User: The target is a solute-binding protein family 3/N-terminal domain-containing protein from Actinomycetota.

Target sequence: MNKSSFRRAFYIIICSISLYSCASFPVDSEGTLDRARGDELVVGISENKPWTQTSGTGRYSGIEVDLIEGFADTIDADVQWLHAPESVLAEKIKNGQLDLMIGGLSSSSPWSSHMALSRPYHQFDGEEKVMGVRLGENDLMMALERYLAHEFGEIR

Starting binder: MSKKEIIKKFVKEIVKLFKEYEGKIDEKGIKEFRNKAKELLREYMLKNGYVSEEQIEHILNMLQYFLRKKSKFVNPKNLEVFFEKL

Co-folded model of the target and the binder:
């Protein structure tokens, strides 16, 4: 290989590496649904019966656990649970460590600056129940809301 | 009768209904389940002011979902807590 050919091959390699590196910098937060599809959906869960039950033997349970597992099935995703107190989960979802957060969250929850709150999937006696989605994950939010409305009907 | 006693009686009947319709999740089974569950809701919850007619359809959608998914949530303790918080 002469020096001229080596320099051209070297520049092609560097450009290829830079292209891959540049692609790794654009974090498409709108891509969480596509990332989770066929892979993992990371869900924070806090104890709040009857919406979520994290105590006891075996798997987590409750109304919202059933809904999240049903939603995950529609996108062929495995649910990876992270159990913590609600305030800890709120910080984790704000920092991008969770895709979703559940725990019988109220529409009046103090976490609207930490996450996007879904439309209510349940309303009774003035209390609205919502789920939390990482900010900027509009496709994930819309897919979740479509699933909830399909299964439970729209709240009026 | 106290609210707790009313809810316990309702939950006892609704659990029996879930057992009756276990695995009967075709269109006919779901329709029959909803109709019977609606009667129980009206008898125990609407008549005693714990729900409105508007809320009955939402509750039926939730109960139907539990039946279709064979939800582990369906047991006396969980349902009593759920209806106490309505």
């Amino acid at each position: 290989m002469n020096k001229s050919s080596f320099r051209r091959a070297f520049y092609i390699i560097i450009c290829s590496i830079s292209l891959y590196s540049c692609a790794s910098f654009p974090v498409d937060s709108e891509g969480t649904l596509d990332r989770a599809r066929g892979d993992e959906l990371v869900v924070g869960i806090s104890e709040n019966k009857p919406w979520t039950q994290t105590s006891g033997t075996g798997r987590y349970s409750g109304i919202e656990v059933d809904l999240i597992e049903g939603f995950a099935d529609t996108i062929d995703a495995d649910v990876q649970w992270l159990h913590a107190p609600e305030s800890v989960l709120a910080e984790k979802i704000k920092n991008g460590q969770l895709d979703l957060m559940i725990g019988g969250l109220s529409s009046s929850s103090p976490w609207s600056s930490h996450m996007a709150l879904s439309r209510p999937y349940h309303q009774f006696d003035g209390e609205e129940k919502v789920m939390g989605v990482r900010l900027g994950e509009n496709d994930l939010m819309m897919a979740l809301e479509r699933y909830l409305a399909h299964e439970f009907g729209e709240i009026r | 009768m106290s609210k707790k006693e009313i809810i316990k009686k309702f939950v006892k009947e609704i659990v029996k209904l879930f057992k009756e319709y276990e695995g009967k999740i075709d269109e006919k089974g779901i329709k029959e389940f909803r109709n019977k569950a609606k009667e129980l809701l009206r008898e125990y919850m609407l008549k005693n002011g714990y729900v409105s007619e508007e809320q009955i359809e939402h509750i039926l959608n939730m109960l139907q979902y539990f039946l279709r998914k064979k939800s582990k949530f369906v047991n006396p303790k969980n349902l009593e807590v759920f209806f106490e918080k309505l």

Model: All structures and changes in binding here are predictions, not measurements.

User: What comes of mutating the binder's asparagine 61 to aspartate and serine 71 to isoleucine?

Model: This candidate scores below the starting design, which remains the incumbent. Originally, Asn61 hydrogen-bonds to the backbone of target Phe152, and Ser71 to target Asp66. Isoleucine lacks serine's hydroxyl, which may matter, but the candidate cannot be placed reliably.

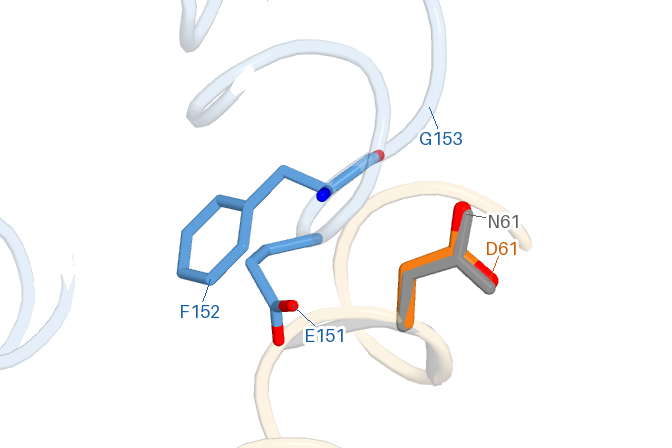
Asparagine 61 to aspartate, overlaid near target Phe152, with the old side chain gray, the new orange and target residues blue. In every panel, a dashed line is a polar contact in that particular model; some don't hold up in repeat predictions, and the text doesn't count them.

User: What about glutamate 54 to arginine, glutamine 55 to tyrosine and phenylalanine 66 to leucine?

Model: The candidate ranks lower. Of these helix 3 residues, only Phe66 has a firm contact, against target Ile63. Leucine might fill that space less well, though the new arrangement is uncertain.

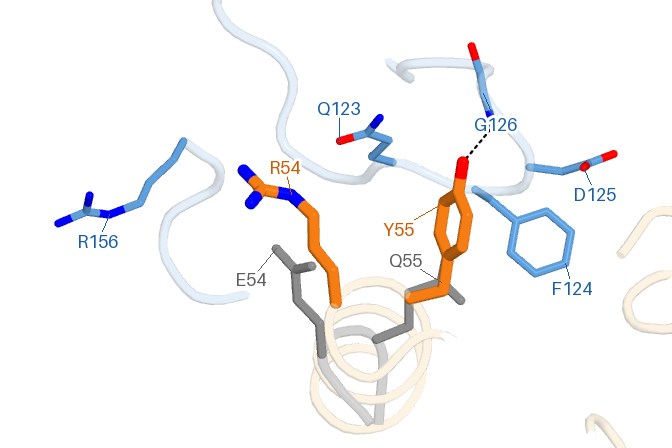
Glutamine 55 to tyrosine and glutamate 54 to arginine, near target Gln123 and Arg156.

User: And methionine 62 to valine, tyrosine 65 to asparagine and phenylalanine 73 to methionine?

Model: Predicted binding is weaker. The original residues together cover target Pro50, Ile63, Leu67 and Phe152. No dependable pose emerges, but smaller side chains plausibly leave this hydrophobic surface exposed.

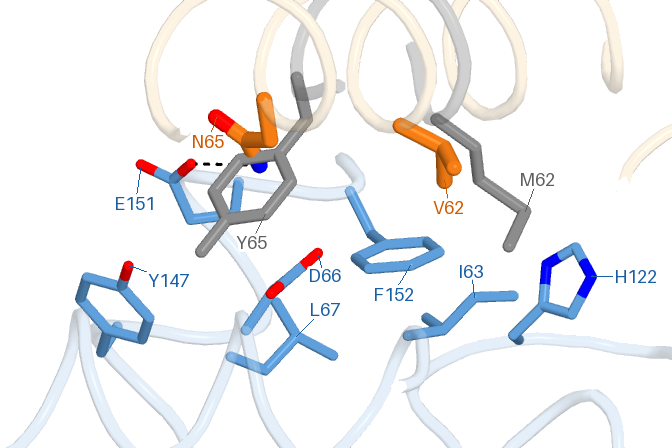
Tyrosine 65 to asparagine and methionine 62 to valine, near target Ile63 and Phe152.

User: How about glutamate 39 to lysine, asparagine 48 to arginine and phenylalanine 82 to tyrosine?

Model: This scores far above the incumbent and replaces it. In helix 4, Tyr82 keeps phenylalanine's packing against target Pro50 and Ile63, reaches Phe124 and hydrogen-bonds to His122. The helix 2 positions, 39 and 48, make no lasting contact, so the added hydroxyl is the likeliest cause, though it is not isolated.

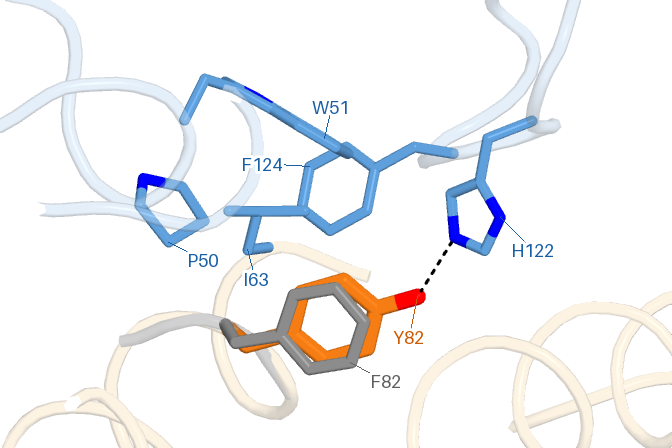
Phenylalanine 82 to tyrosine, among target Pro50, Ile63, His122 and Phe124.

User: From there, asparagine 61 to glutamine, arginine 68 to leucine and lysine 69 to glutamate?

Model: The modelled interaction gets much weaker, with no reliable pose. Glutamine may overshoot Asn61's bond to target Phe152, while the other mutations make helix 3 more negative near target Glu151, Arg68's salt-bridge partner.

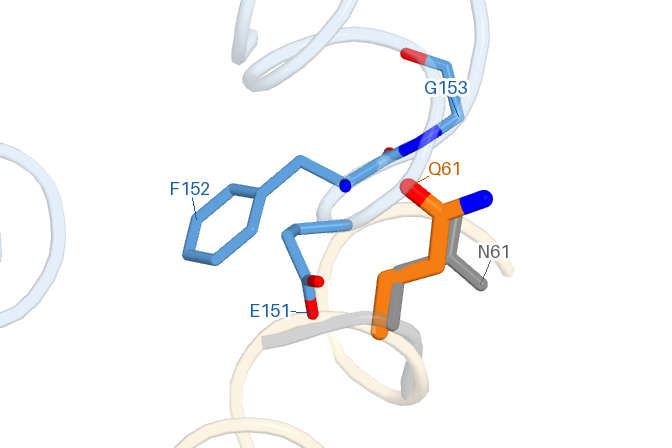
Asparagine 61 to glutamine, overlaid near target Glu151 and Phe152.

User: What do tyrosine 65 to phenylalanine and serine 71 to threonine do?

Model: They are computed to be unfavorable. Phe65 retains the ring packing but loses tyrosine's hydrogen bonds to target Tyr147 and the Asp66 backbone. In the binder's loop, Thr71 rests against target Asp66 without serine's hydrogen bond. Packing alone seems insufficient here.

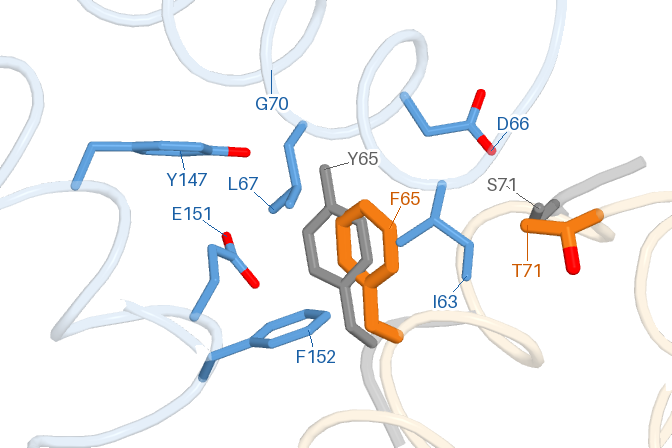
Tyrosine 65 to phenylalanine and serine 71 to threonine, near target Asp66 and Tyr147.

User: And arginine 68 to aspartate with lysine 69 to methionine?

Model: That candidate ranks far lower. The pose shifts, the salt bridge to target Glu151 disappears, and Met69 grazes target Arg119 and Glu154 where lysine grazed Tyr147. Added negative charge may suit this acidic neighborhood poorly.

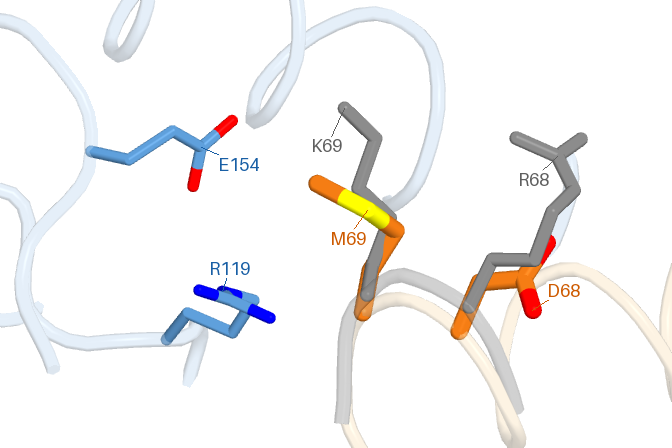
Lysine 69 to methionine and arginine 68 to aspartate, overlaid near target Arg119 and Glu154.

User: What about isoleucine 7 to valine and arginine 68 to lysine?

Model: This candidate is predicted to bind more tightly and becomes the incumbent. Position 7, in helix 1, has no steady target contact, and Lys68 gives up the bridge to target Glu151, so that bridge appears dispensable. Elsewhere, binder Gln55 gains hydrogen bonds to the backbone of target Gln123 and Asp125, and binder Val81 meets target Lys49. The contacts don't explain how either mutation causes this.

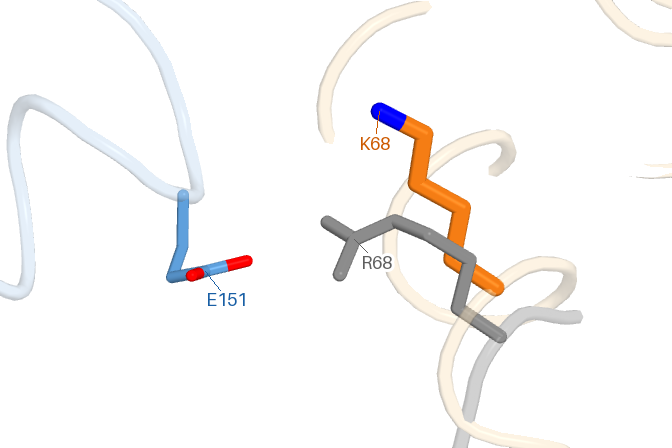
Arginine 68 to lysine, near target Glu151.

User: Next, tyrosine 65 to arginine, lysine 69 to arginine and tyrosine 82 to phenylalanine?

Model: It scores far below the new incumbent. Its placement is unclear, but it removes both the ring lying against target Leu67 and Phe152 and the hydroxyl bonded to target His122. Either loss could contribute.

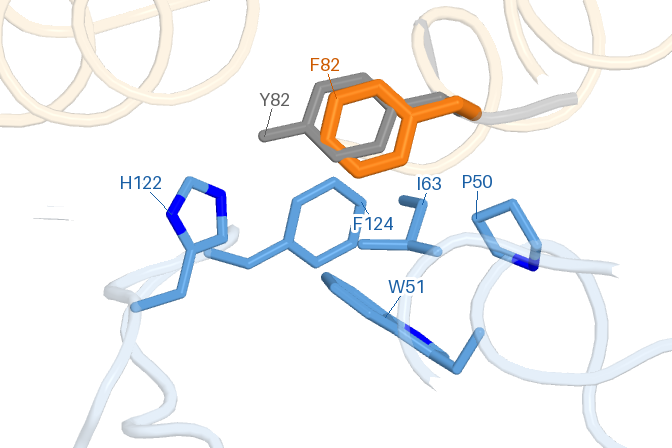
Tyrosine 82 to phenylalanine, overlaid near target His122 and Phe124.

User: How do glutamine 55 to histidine and tyrosine 82 to asparagine fare?

Model: Predicted binding is much weaker, and the pose is unresolved. Asparagine is probably too short for Tyr82's pocket among target Pro50, Trp51, Ile63 and Phe124, and histidine may not reproduce Gln55's bonds to the target backbone.

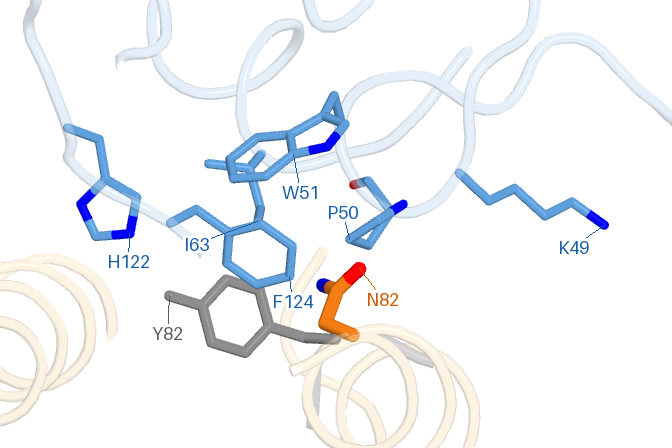
Tyrosine 82 to asparagine, overlaid near target Pro50, Trp51 and Phe124.

User: And tyrosine 65 to lysine, phenylalanine 66 to lysine and lysine 85 to isoleucine?

Model: The set is computed to be strongly unfavorable. Charges replace rings that cover target Leu67, Phe152 and Ile63, and isoleucine cannot mimic Lys85's hydrogen bond to the backbone of target Lys49. Without a trustworthy pose, these remain suspected causes.

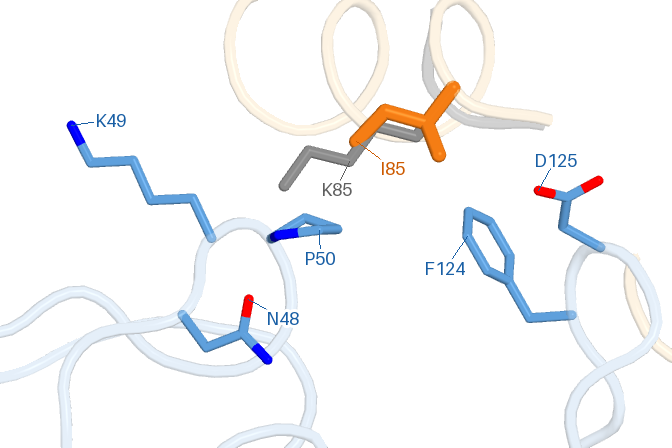
Lysine 85 to isoleucine, overlaid near target Lys49 and Phe124.

User: What about isoleucine 59 to glutamate and tyrosine 82 to lysine?

Model: The candidate ranks far lower and has no settled placement. Ile59 only brushes target His122, whereas Tyr82 fills a largely nonpolar pocket where burying a charge is probably costly.

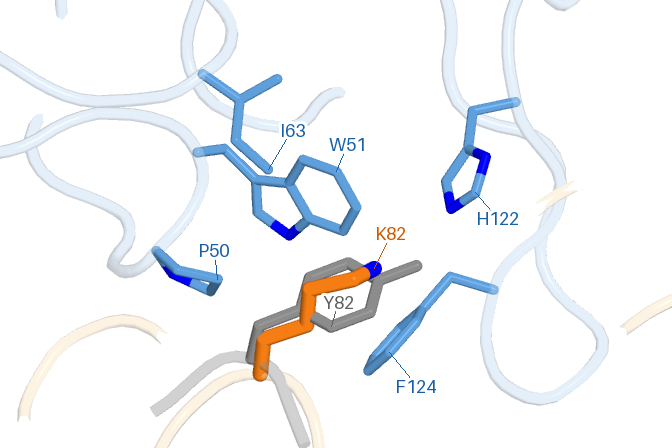
Tyrosine 82 to lysine, near target Trp51, Ile63 and His122.

User: Then lysine 9 to glutamate, isoleucine 25 to threonine and tyrosine 82 to phenylalanine?

Model: The modelled interaction weakens sharply, leaving the pose uncertain. Neither Lys9 nor Ile25 steadily contacts the target, which again suggests that Tyr82's bond to target His122 matters, although effects on the binder's fold are possible.

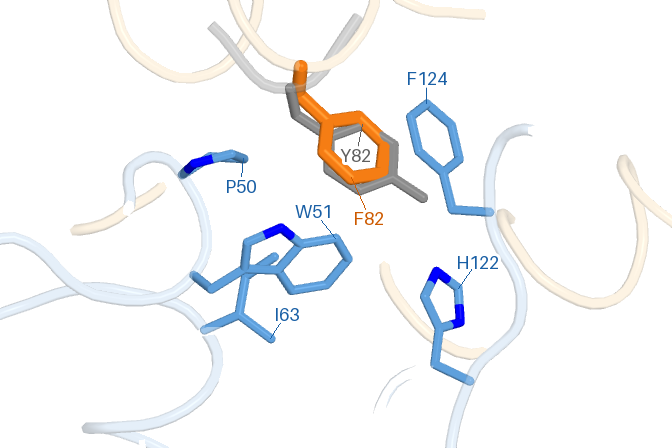
Tyrosine 82 to phenylalanine, near target Pro50 and His122.

User: How about phenylalanine 73 to tyrosine, asparagine 78 to serine and leucine 86 to valine?

Model: This scores far below the incumbent. Tyr73 leaves phenylalanine's site on target Pro50 and Ile63 for Val65, Asp66 and Glu69, perhaps to accommodate its hydroxyl. Position 78 stays peripheral, and the shorter Val86 scarcely reaches target Phe124. Binder Gln55 and Lys85 also lose their hydrogen bonds.

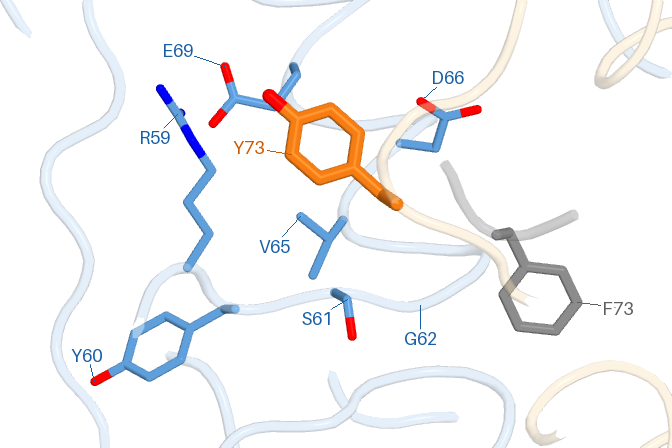
Phenylalanine 73 to tyrosine, overlaid near target Gly62, Val65 and Glu69.

User: And glutamate 54 to arginine, phenylalanine 66 to threonine and serine 71 to lysine?

Model: It is predicted to bind much more weakly. Arg54 gains a hydrogen bond to the backbone of target Ile155, but Thr66 loses target Ile63 and Lys71 lacks serine's bond to target Asp66. Although binder Met62 picks up that isoleucine, binder Phe73 and Gln55 shed contacts, and the losses apparently dominate.

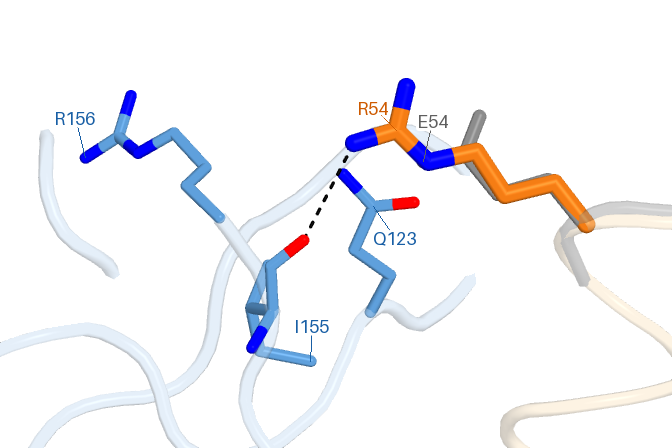
Glutamate 54 to arginine, near target Gln123 and Ile155.

User: What do lysine 72 to aspartate and leucine 86 to tryptophan give?

Model: The pair ranks far lower. Asp72 turns a like-charge encounter with target Arg59 into a salt bridge, and Trp86, like leucine, lies against target Phe124. Binder Gln55 loses its bond to target Asp125, but the contacts hardly explain so large a drop.

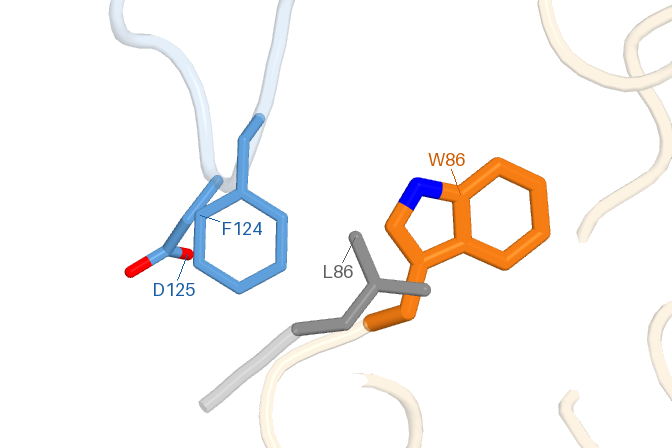
Leucine 86 to tryptophan, near target Phe124 and Asp125.

User: And histidine 58 to lysine with phenylalanine 73 to tyrosine?

Model: The modelled interaction gets far weaker. Lys58 keeps histidine's packing but not its hydrogen bond to target Gln123. Tyr73 again leaves target Pro50 and Ile63, bonding to Arg59 and Gly62. Binder Gln55 loses its bonds, and binder Met62 parts from target His122, suggesting a wider shift.

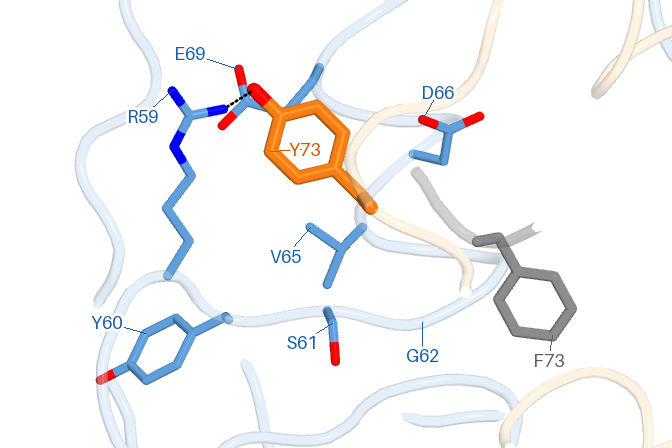
Phenylalanine 73 to tyrosine, overlaid near target Arg59, Gly62 and Asp66.

User: Which design ranks highest, and what does this target want?

Model: The incumbent, which scores far above the start, carries isoleucine 7 to valine, glutamate 39 to lysine, asparagine 48 to arginine, arginine 68 to lysine and phenylalanine 82 to tyrosine.

Its sequence: MSKKEIVKKFVKEIVKLFKEYEGKIDEKGIKEFRNKAKKLLREYMLKRGYVSEEQIEHILNMLQYFLKKKSKFVNPKNLEVYFEKL

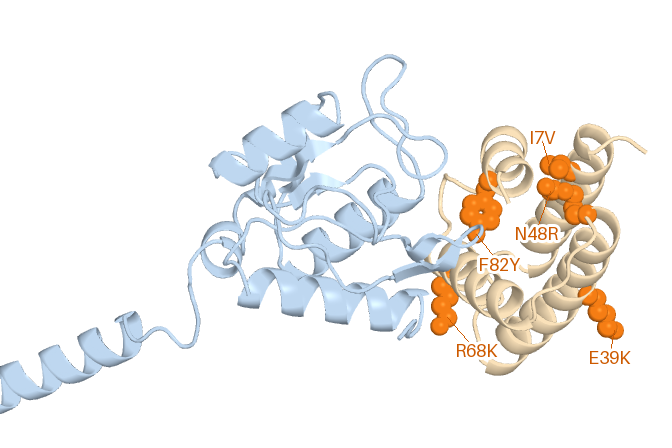
The whole complex, with the target pale blue, the binder pale orange and mutated side chains as orange spheres.

The predictions favor large hydrophobic side chains, with hydroxyls where a partner is in reach. Binder Tyr82 fills the pocket of target Pro50, Trp51, Ile63 and Phe124 while bonding to His122. Binder Tyr65 covers target Leu67 and Phe152 while bonding to the Asp66 backbone. The binder's Met62, Phe66, Phe73, Val81 and Leu86 supply further nonpolar packing, and its Gln55, His58, Asn61, Ser71 and Lys85 add hydrogen bonds, often to the target backbone.

Because the mutations come in groups, single-position lessons are inferences. The predictions disfavor replacing either tyrosine, shrinking or charging the hydrophobic core of the interface, adding a hydroxyl at binder position 73, and placing acidic residues at binder positions 68 or 69.